The target was the HTH-type transcriptional regulator/antitoxin HigA from Alphaproteobacteria.

Target sequence: MKPIRTEADYDAAMEEVATLWGARSGTPKGDRLDVLATLIDVYEAKHHAMDAPDPIEAIKFRMEQQGMTRKDLEDIIGTRTRIAEVFNRKRGLSIDMIRRLHDRLGISAEVLIRPSRKEAA

Starting antibody Fv, numbered sequentially along each chain: VH: QVQLQQSGAELVRPGASVTLSCKASGYSSTNFFVHWVKQTPVHGLEWIGTIFLKDGTTAYNQKFKGKAILTAGKSSSTAYMELRSLTSEDSAVYYCTGYRFGKTYWGQGTLVTVSA VL: DVVMTQTPLSLPVSLGDQASISCRSSQSIRGSSILNSLHWYLQKPGQSPNLLIYKASNRVSGVPDRFSGSGSGTDFTLKISRVEAEDLGVYFCSQESLGSITFGGGTKLEIK

Co-folded model of the target and the binder:
């Protein structure tokens, strides 16, 4: 049984889980599935910690949950252009924006002060 | 960030079949489990079945065996569900969901209306 | 098969109240494993379910800290410390694995 250190290791583990799915507890296949699941659970927990919350994704989640549109952010972030710049990760969040986002959307300040991830941008 | 994009609403006649699609984007691997879920006011959320996109391995809720057939697109991150021999009881919103790295992702839903 | 029993079916509240929603499984489950994950969702009219809490106690990024999940074994609880208007809707728990999902029947959180 190999430790899971990389995404390739995770993918291989998930493939094996698919072949063992439904194995009953206490059988050799079921015991193997239990061990493999434990390794995957550890990797996923570490991956969540390393994949720290992204402020833009947090804002998008709260907007969806509250049924908000980008127009609803004008009192919080600013003009439509500024909102677009923030969502395109071209502009960071000011302290005033962070305070208003925390107060109005209920997002933790710790999340909002994190650097925005530069995905393909 | 994985996103699941489902095919558009369907209006179909009783007795026909329909195929719904669910495309995973923002991630190109076929190492991805997709669940299909039916929602109606009467029964709430019901799991239909699951497919592992890489090899097409499936598991079905017994209630939906024979009604639903799950397949995976070759060389794509797309799951398909065929609903056969449609009746008014098949009118519902159908969701796909996906699992990777400990998170579950939901598609936007596809409304299927079965009308004479 | 694991059966998830969700209570109450309807939970009328005043804004600012604490709310507590329970899911009980027919079998002892880990709730935090890929083999058996316990999740909580909120669904608003016309929307897909939105994940709030995954693996029993982990808040999704951006979910306010007034939401908390706890429990293990057969008893799992979602708590909202101070209900706000945007918290209204139908809450579902789910027990999810790679080969199946079982949903609770739902709890409608609504104003008295």
């Amino acid at each position: 049984m190999k430790p899971i250190r990389t995404e390739a290791d995770y993918d291989a583990a998930m493939e094996e889980v698919a072949t063992l799915w439904g194995a009953r507890s206490g059988t050799p296949k079921g015991d193997r599935l239990d061990v493999l699941a434990t390794l995957i659970d550890v990797y996923e927990a570490k991956h969540h910690a390393m994949d720290a919350p992204d402020p833009i994704e947090a804002i998008k989640f709260r907007m969806e949950q509250q049924g908000m549109t980008r127009k609803d952010l004008e009192d919080i972030i600013g003009t439509r252009t500024r909102i677009a710049e923030v969502f395109n990760r071209k502009r960071g969040l000011s302290i005033d924006m962070i305070r208003r986002l925390h107060d109005r959307l209920g997002i933790s300040a710790e999340v909002l002060i994190r650097p925005s991830r530069k995905e393909a941008a | 960030q994985v996103q699941l994009q489902q095919s558009g609403a369907e209006l179909v006649r009783p007795g026909a079949s329909v195929t719904l699609s669910c495309k995973a984007s923002g991630y190109s691997s076929t190492n991805f489990f997709v669940h299909w879920v039916k929602q109606t006011p009467v029964h709430g959320l019901e799991w239909i079945g699951t497919i592992f996109l890489k090899d097409g391995t499936t598991a079905y809720n017994q209630k939906f065996k024979g009604k639903a057939i799950l397949t995976a697109g070759k060389s794509s991150s797309t799951a398909y569900m065929e609903l056969r021999s449609l009746t008014s009881e098949d009118s519902a919103v159908y969701y796909c969901t996906g699992y990777r790295f400990g998170k579950t992702y939901w598609g936007q839903g596809t409304l299927v209306t079965v009308s004479a | 098969d694991v059966v998830m029993t969700q209570t109450p079916l309807s939970l009328p509240v005043s804004l600012g109240d604490q709310a507590s929603i329970s899911c009980r499984s027919s079998q002892s489950i880990r709730g935090s494993s890929i083999l058996n994950s316990l999740h909580w969702y909120l669904q608003k009219p016309g929307q897909s379910p939105n994940l709030l809490i995954y693996k029993a106690s982990n808040r999704v990024s951006g979910v306010p800290d007034r939401f908390s999940g706890s429990g293990s074994g057969t008893d799992f609880t979602l708590k909202i410390s101070r209900v706000e208007a945007e918290d209204l809707g139908v809450y579902f728990c789910s027990q999810e694995s790679l080969g199946s999902i079982t949903f609770g029947g739902g709890t409608k959180l609504e104003i008295k």

Nothing here was measured, and every structure and binding outcome is a computed prediction.

The first mutant combined heavy Y99F and heavy R100Y in CDR-H3 and was predicted to weaken binding. Heavy Y99 had rested against target M14 and hydrogen-bonded to target E44. Phenylalanine, which lacks the hydroxyl, kept only the M14 contact. Heavy R100 had formed salt bridges with target E7 and D11, whereas tyrosine merely grazed those residues and Y10. Removing polar partners from an acidic surface probably explained the loss, although the cost could not be divided between the two changes. The starting design remained the incumbent.

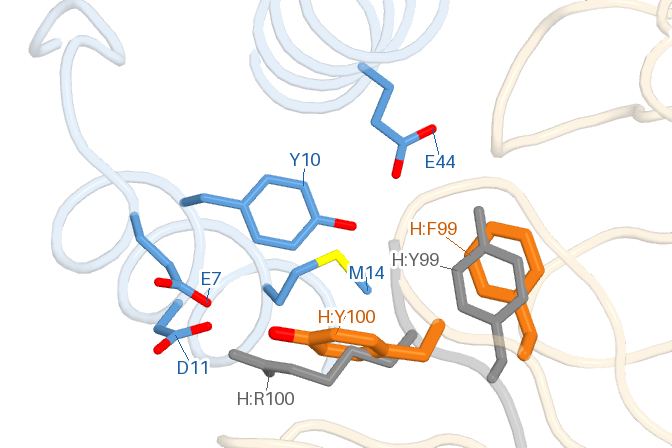
Heavy Y99F and R100Y near target E7, Y10, D11, M14 and E44, with old side chains in gray, new ones in orange and target residues in blue. Only one of the repeated predictions is pictured each time, with dashes for its possible hydrogen bonds; the text follows the consensus of the predictions, so the two can differ.

Heavy S29N in CDR-H1, paired with light Y54L in the framework, left predicted affinity about the same. Asparagine turned the serine's faint contact with target D11 into a hydrogen bond, while leucine gave up most of the tyrosine's packing against target H48. Elsewhere, the heavy F101 backbone lost its hydrogen bond to H48, and light N50 came away from target E64. Gains and losses may have cancelled, or none may have mattered much. Neither change was kept.

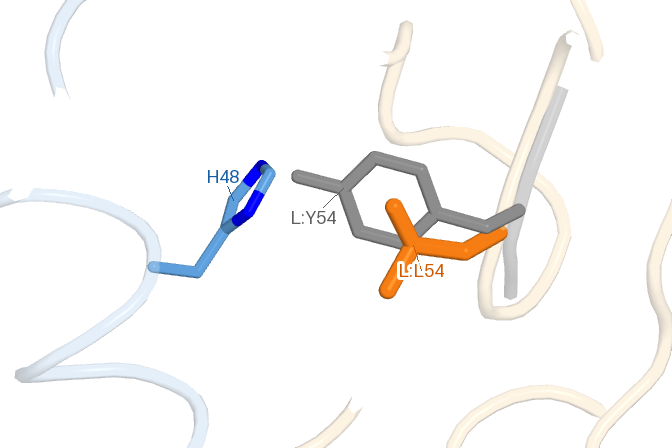
Light Y54L beside target H48.

Light G99P, in CDR-L3, was predicted to strengthen binding. Glycine had hardly reached target W21, but the proline ring settled against it, and heavy A59 also gained contact with that tryptophan. Proline offers a nonpolar surface suited to an aromatic ring and restricts the backbone, so better packing and a stiffer loop may both have helped. The improvement came even though light L98 lost contact with target M14 and light N50 with target E64. This mutant became the incumbent.

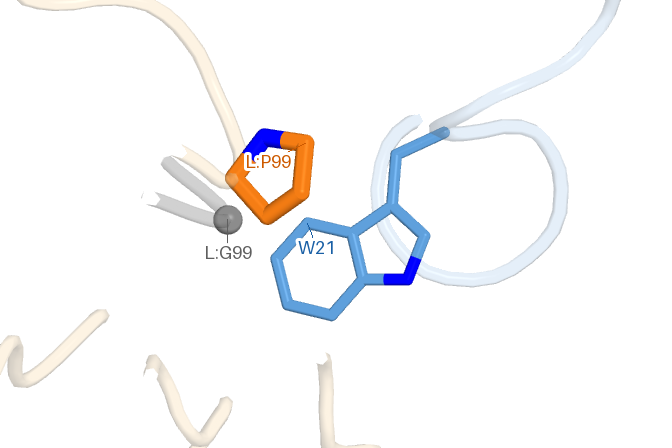
Light G99P beside target W21.

The calculation was indifferent to heavy N31A in CDR-H1. Alanine preserved the asparagine's contact with target D11 but could not make its hydrogen bond to target E15. Meanwhile, heavy S29 gained a hydrogen bond to D11, and heavy F52 picked up target M14. These neighbors may have compensated for the missing amide. The incumbent stayed as it was.

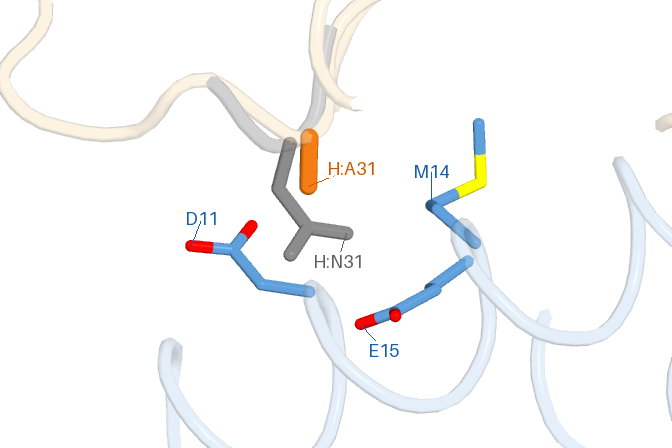
Heavy N31A with target D11, M14 and E15.

A mutant carrying heavy T57N in CDR-H2 and heavy F101Y in CDR-H3 performed about as well as the incumbent in silico. Heavy N57 lay against target W21, as the threonine had, and added a hydrogen bond to the backbone of target A18. Heavy Y101 retained the phenylalanine's packing with target Y10, Y43 and H47 and its backbone hydrogen bond to Y10. It gained a backbone hydrogen bond to target H48 but no longer packed against target E7. The extra hydrogen bonds brought no clear net benefit, and the pair was set aside.

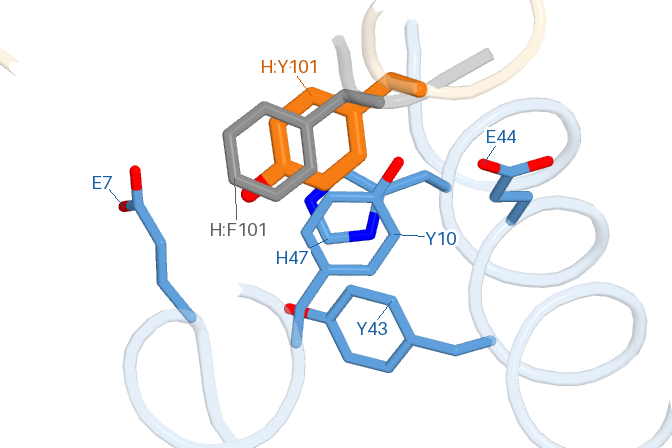
Heavy F101Y among target E7, Y10, Y43, E44 and H47.

With heavy G102S alone, predicted affinity was lower. The glycine backbone had hydrogen-bonded to target E44, but the serine only brushed that residue. Next door, heavy K103 lost its salt bridge to target D51. In this sequence context, adding a side chain apparently shifted CDR-H3 enough to disturb both interactions. The incumbent kept its glycine.

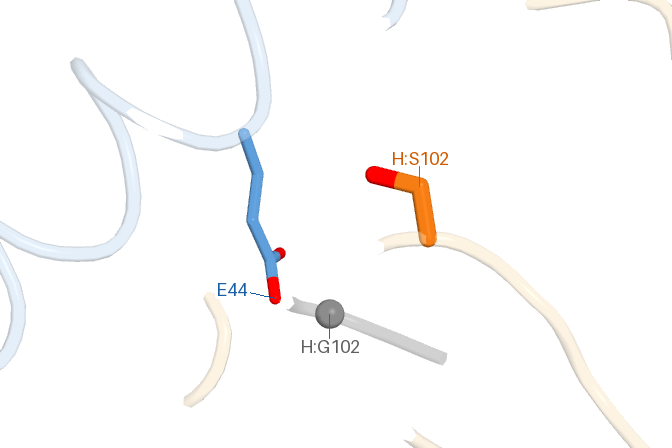
Heavy G102S next to target E44.

Heavy Y99R made no appreciable difference to predicted binding. The tyrosine's hydrogen bond to target E44 became a salt bridge, and its packing against target M14 disappeared. Heavy F52 gained contact with M14, and heavy Y27 formed a hydrogen bond to target D11. Tyrosine and arginine can both donate a hydrogen bond to a carboxylate, which may be why they were interchangeable here. The change was not carried forward.

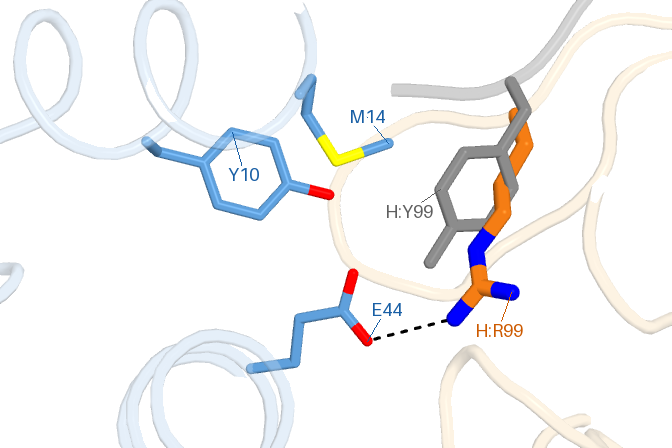
Heavy Y99R with target Y10, M14 and E44.

Tested by itself, heavy F101Y was neither favored nor disfavored by the calculation. The ring again sat among target Y10, Y43 and H47, and the backbone hydrogen-bonded to target H48 as well as Y10, while packing against target E7 was lost. This aromatic patch seemed to accept either ring, with no evident reward for the hydroxyl. The incumbent was unchanged.

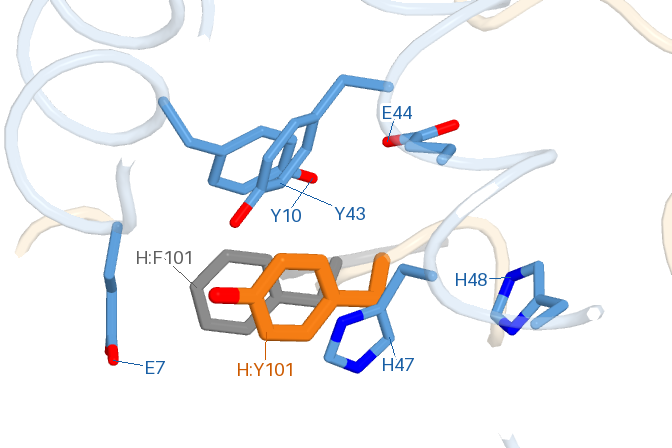
Heavy F101Y with target E7, Y10, Y43, E44, H47 and H48.

Light Y54T also left predicted affinity essentially level. In the incumbent, this framework tyrosine both packed against and hydrogen-bonded to target H48, whereas the shorter threonine made no consistent contact with the target. Together with the earlier leucine mutant, this suggested that the interaction with H48 contributed little, however well formed it looked. The tyrosine stayed.

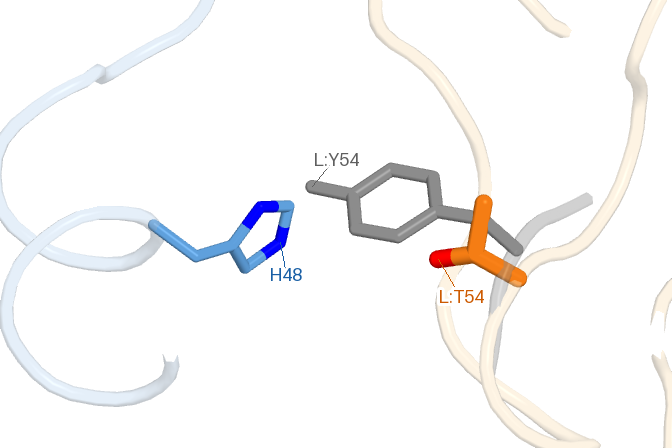
Light Y54T near target H48.

Combining heavy N31A with heavy D55T in CDR-H2 was predicted to boost binding. Alanine behaved as before, keeping target D11 and dropping the hydrogen bond to target E15, while heavy S29 again bonded to D11 and heavy F52 reached target M14. Heavy D55 had made no lasting contact, but threonine nestled against E15. Because N31A alone had been neutral on the same incumbent, the gain pointed to D55T, at least in the company of that alanine. Removing a negative charge near a glutamate plausibly relieved repulsion and allowed closer packing. Both changes joined light G99P in the new incumbent.

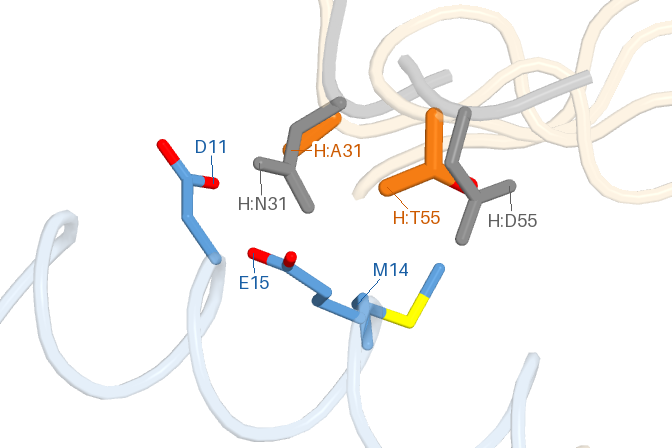
Heavy N31A and D55T with target D11, M14 and E15.

A mutant with heavy S28N, A31P and A59I underperformed by a wide margin in silico. In CDR-H1, the hydrogen bond from heavy S28 to target E7 and the contact between heavy A31 and target D11 both vanished. In CDR-H2, heavy I59 still touched target W21, as alanine had, but the antibody shifted on the target. Heavy S29 lost its hydrogen bond to D11, and heavy F33 came away from target A18 and W21. New contacts, from heavy F32 to target Y10 and D11 and from light D65 to target S108, did not make up for this. Proline may have distorted its loop, or isoleucine may have crowded the tryptophan, but no single change could be blamed. All three were discarded.

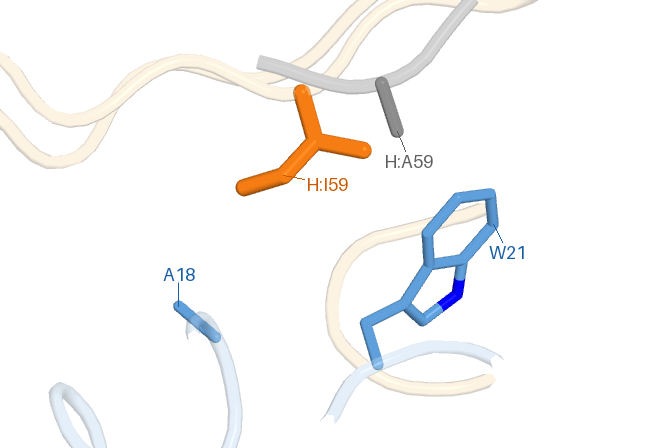
Heavy A59I near target A18 and W21.

Heavy F32L, F101Y and G102S together were favored by the calculation. In CDR-H1, heavy L32 lightly touched target M14, where phenylalanine had made no consistent contact. Heavy Y101 kept the packing with target Y10, Y43 and H47 and the backbone hydrogen bond to Y10, though not the contact with E7. This time heavy S102 preserved the backbone hydrogen bond to target E44 and added one from its hydroxyl. Heavy Y99 and light I34 both lost contact with M14.

On an earlier incumbent, G102S alone had been predicted to diminish binding and F101Y had been neutral. The surrounding changes may therefore have positioned the serine to reach E44, but the credit belonged to the combination. All three were carried into the new incumbent.

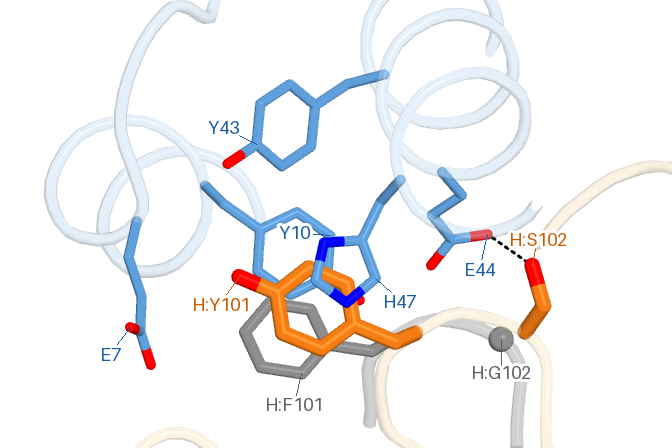
Heavy F101Y and G102S with target E7, Y10, Y43, E44 and H47.

Predicted binding held steady with light S32N in CDR-L1. Serine and asparagine each made only glancing contact with target D41, so the larger polar side chain found nothing new to engage. The incumbent was retained.

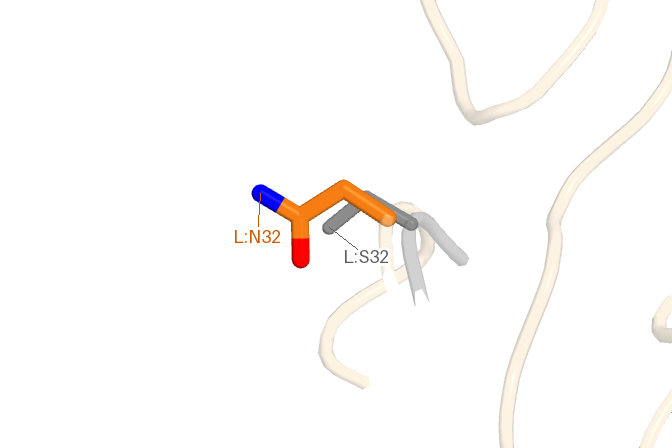
Light S32N, with no target residue close enough to be drawn.

Heavy A31V together with heavy T55R was predicted to diminish binding. Valine touched target D11 as alanine had, and arginine added a salt bridge to the threonine's packing against target E15. Heavy Y99 and light I34 also regained target M14. However, heavy S29 lost its hydrogen bond to D11, heavy F33 lost target V17, and heavy F52 lost M14. The bulkier side chains may have displaced their neighbors at a cost greater than the salt bridge repaid, though neither change was tested alone. The pair was dropped.

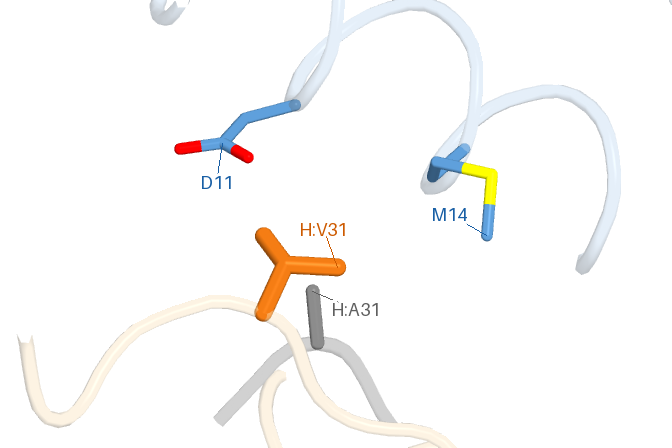
Heavy A31V with target D11 and M14.

The best design overall carried light G99P and heavy N31A, F32L, D55T, F101Y and G102S. Its predicted affinity was far higher than that of the starting design, and its interface was modelled with confidence.

Final sequence: VH: QVQLQQSGAELVRPGASVTLSCKASGYSSTALFVHWVKQTPVHGLEWIGTIFLKTGTTAYNQKFKGKAILTAGKSSSTAYMELRSLTSEDSAVYYCTGYRYSKTYWGQGTLVTVSA VL: DVVMTQTPLSLPVSLGDQASISCRSSQSIRGSSILNSLHWYLQKPGQSPNLLIYKASNRVSGVPDRFSGSGSGTDFTLKISRVEAEDLGVYFCSQESLPSITFGGGTKLEIK

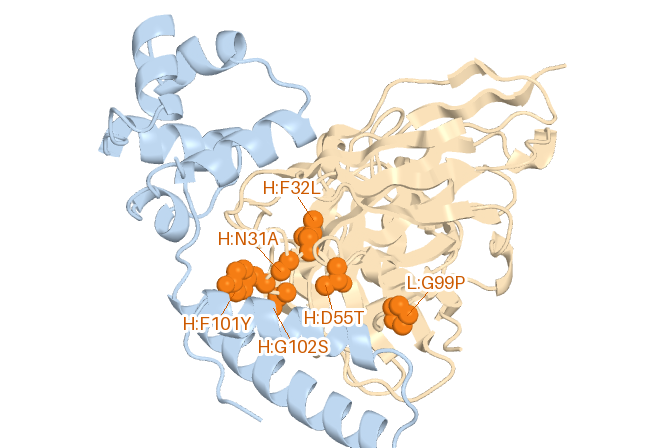
The whole final complex, with the target in pale blue, the antibody in pale orange and the side chains that differ from the start as orange spheres.

Overall, the predictions favored a binder that met HigA's acidic residues with positive charges and hydrogen-bond donors. Heavy R100 paired with target E7 and D11, heavy K54 with E15, and light S33 and the light I34 backbone with D41. Target E44 was held by light K55, by tyrosine or arginine at heavy 99, and at heavy 102 by glycine or, in a suitable context, serine. The nonpolar surfaces suited rings and compact hydrophobic groups: phenylalanine or tyrosine at heavy 101 for target Y10, Y43 and H47, heavy F33 and F52 around M14 and A18, and proline at light 99 against W21. Beside target D11 and E15, the favored pairing was alanine at heavy 31 with an uncharged threonine at heavy 55.

The calculations argued against stripping the polar groups from heavy 99 and 100 together, leaving an acid at heavy 55, or introducing heavy S102 without supporting changes. Both mutants that put proline or valine at heavy 31 also fared worse, although each carried other changes. The substitutions tried at light 32 and 54 offered little, and an added hydrogen bond or salt bridge did not by itself ensure higher predicted affinity.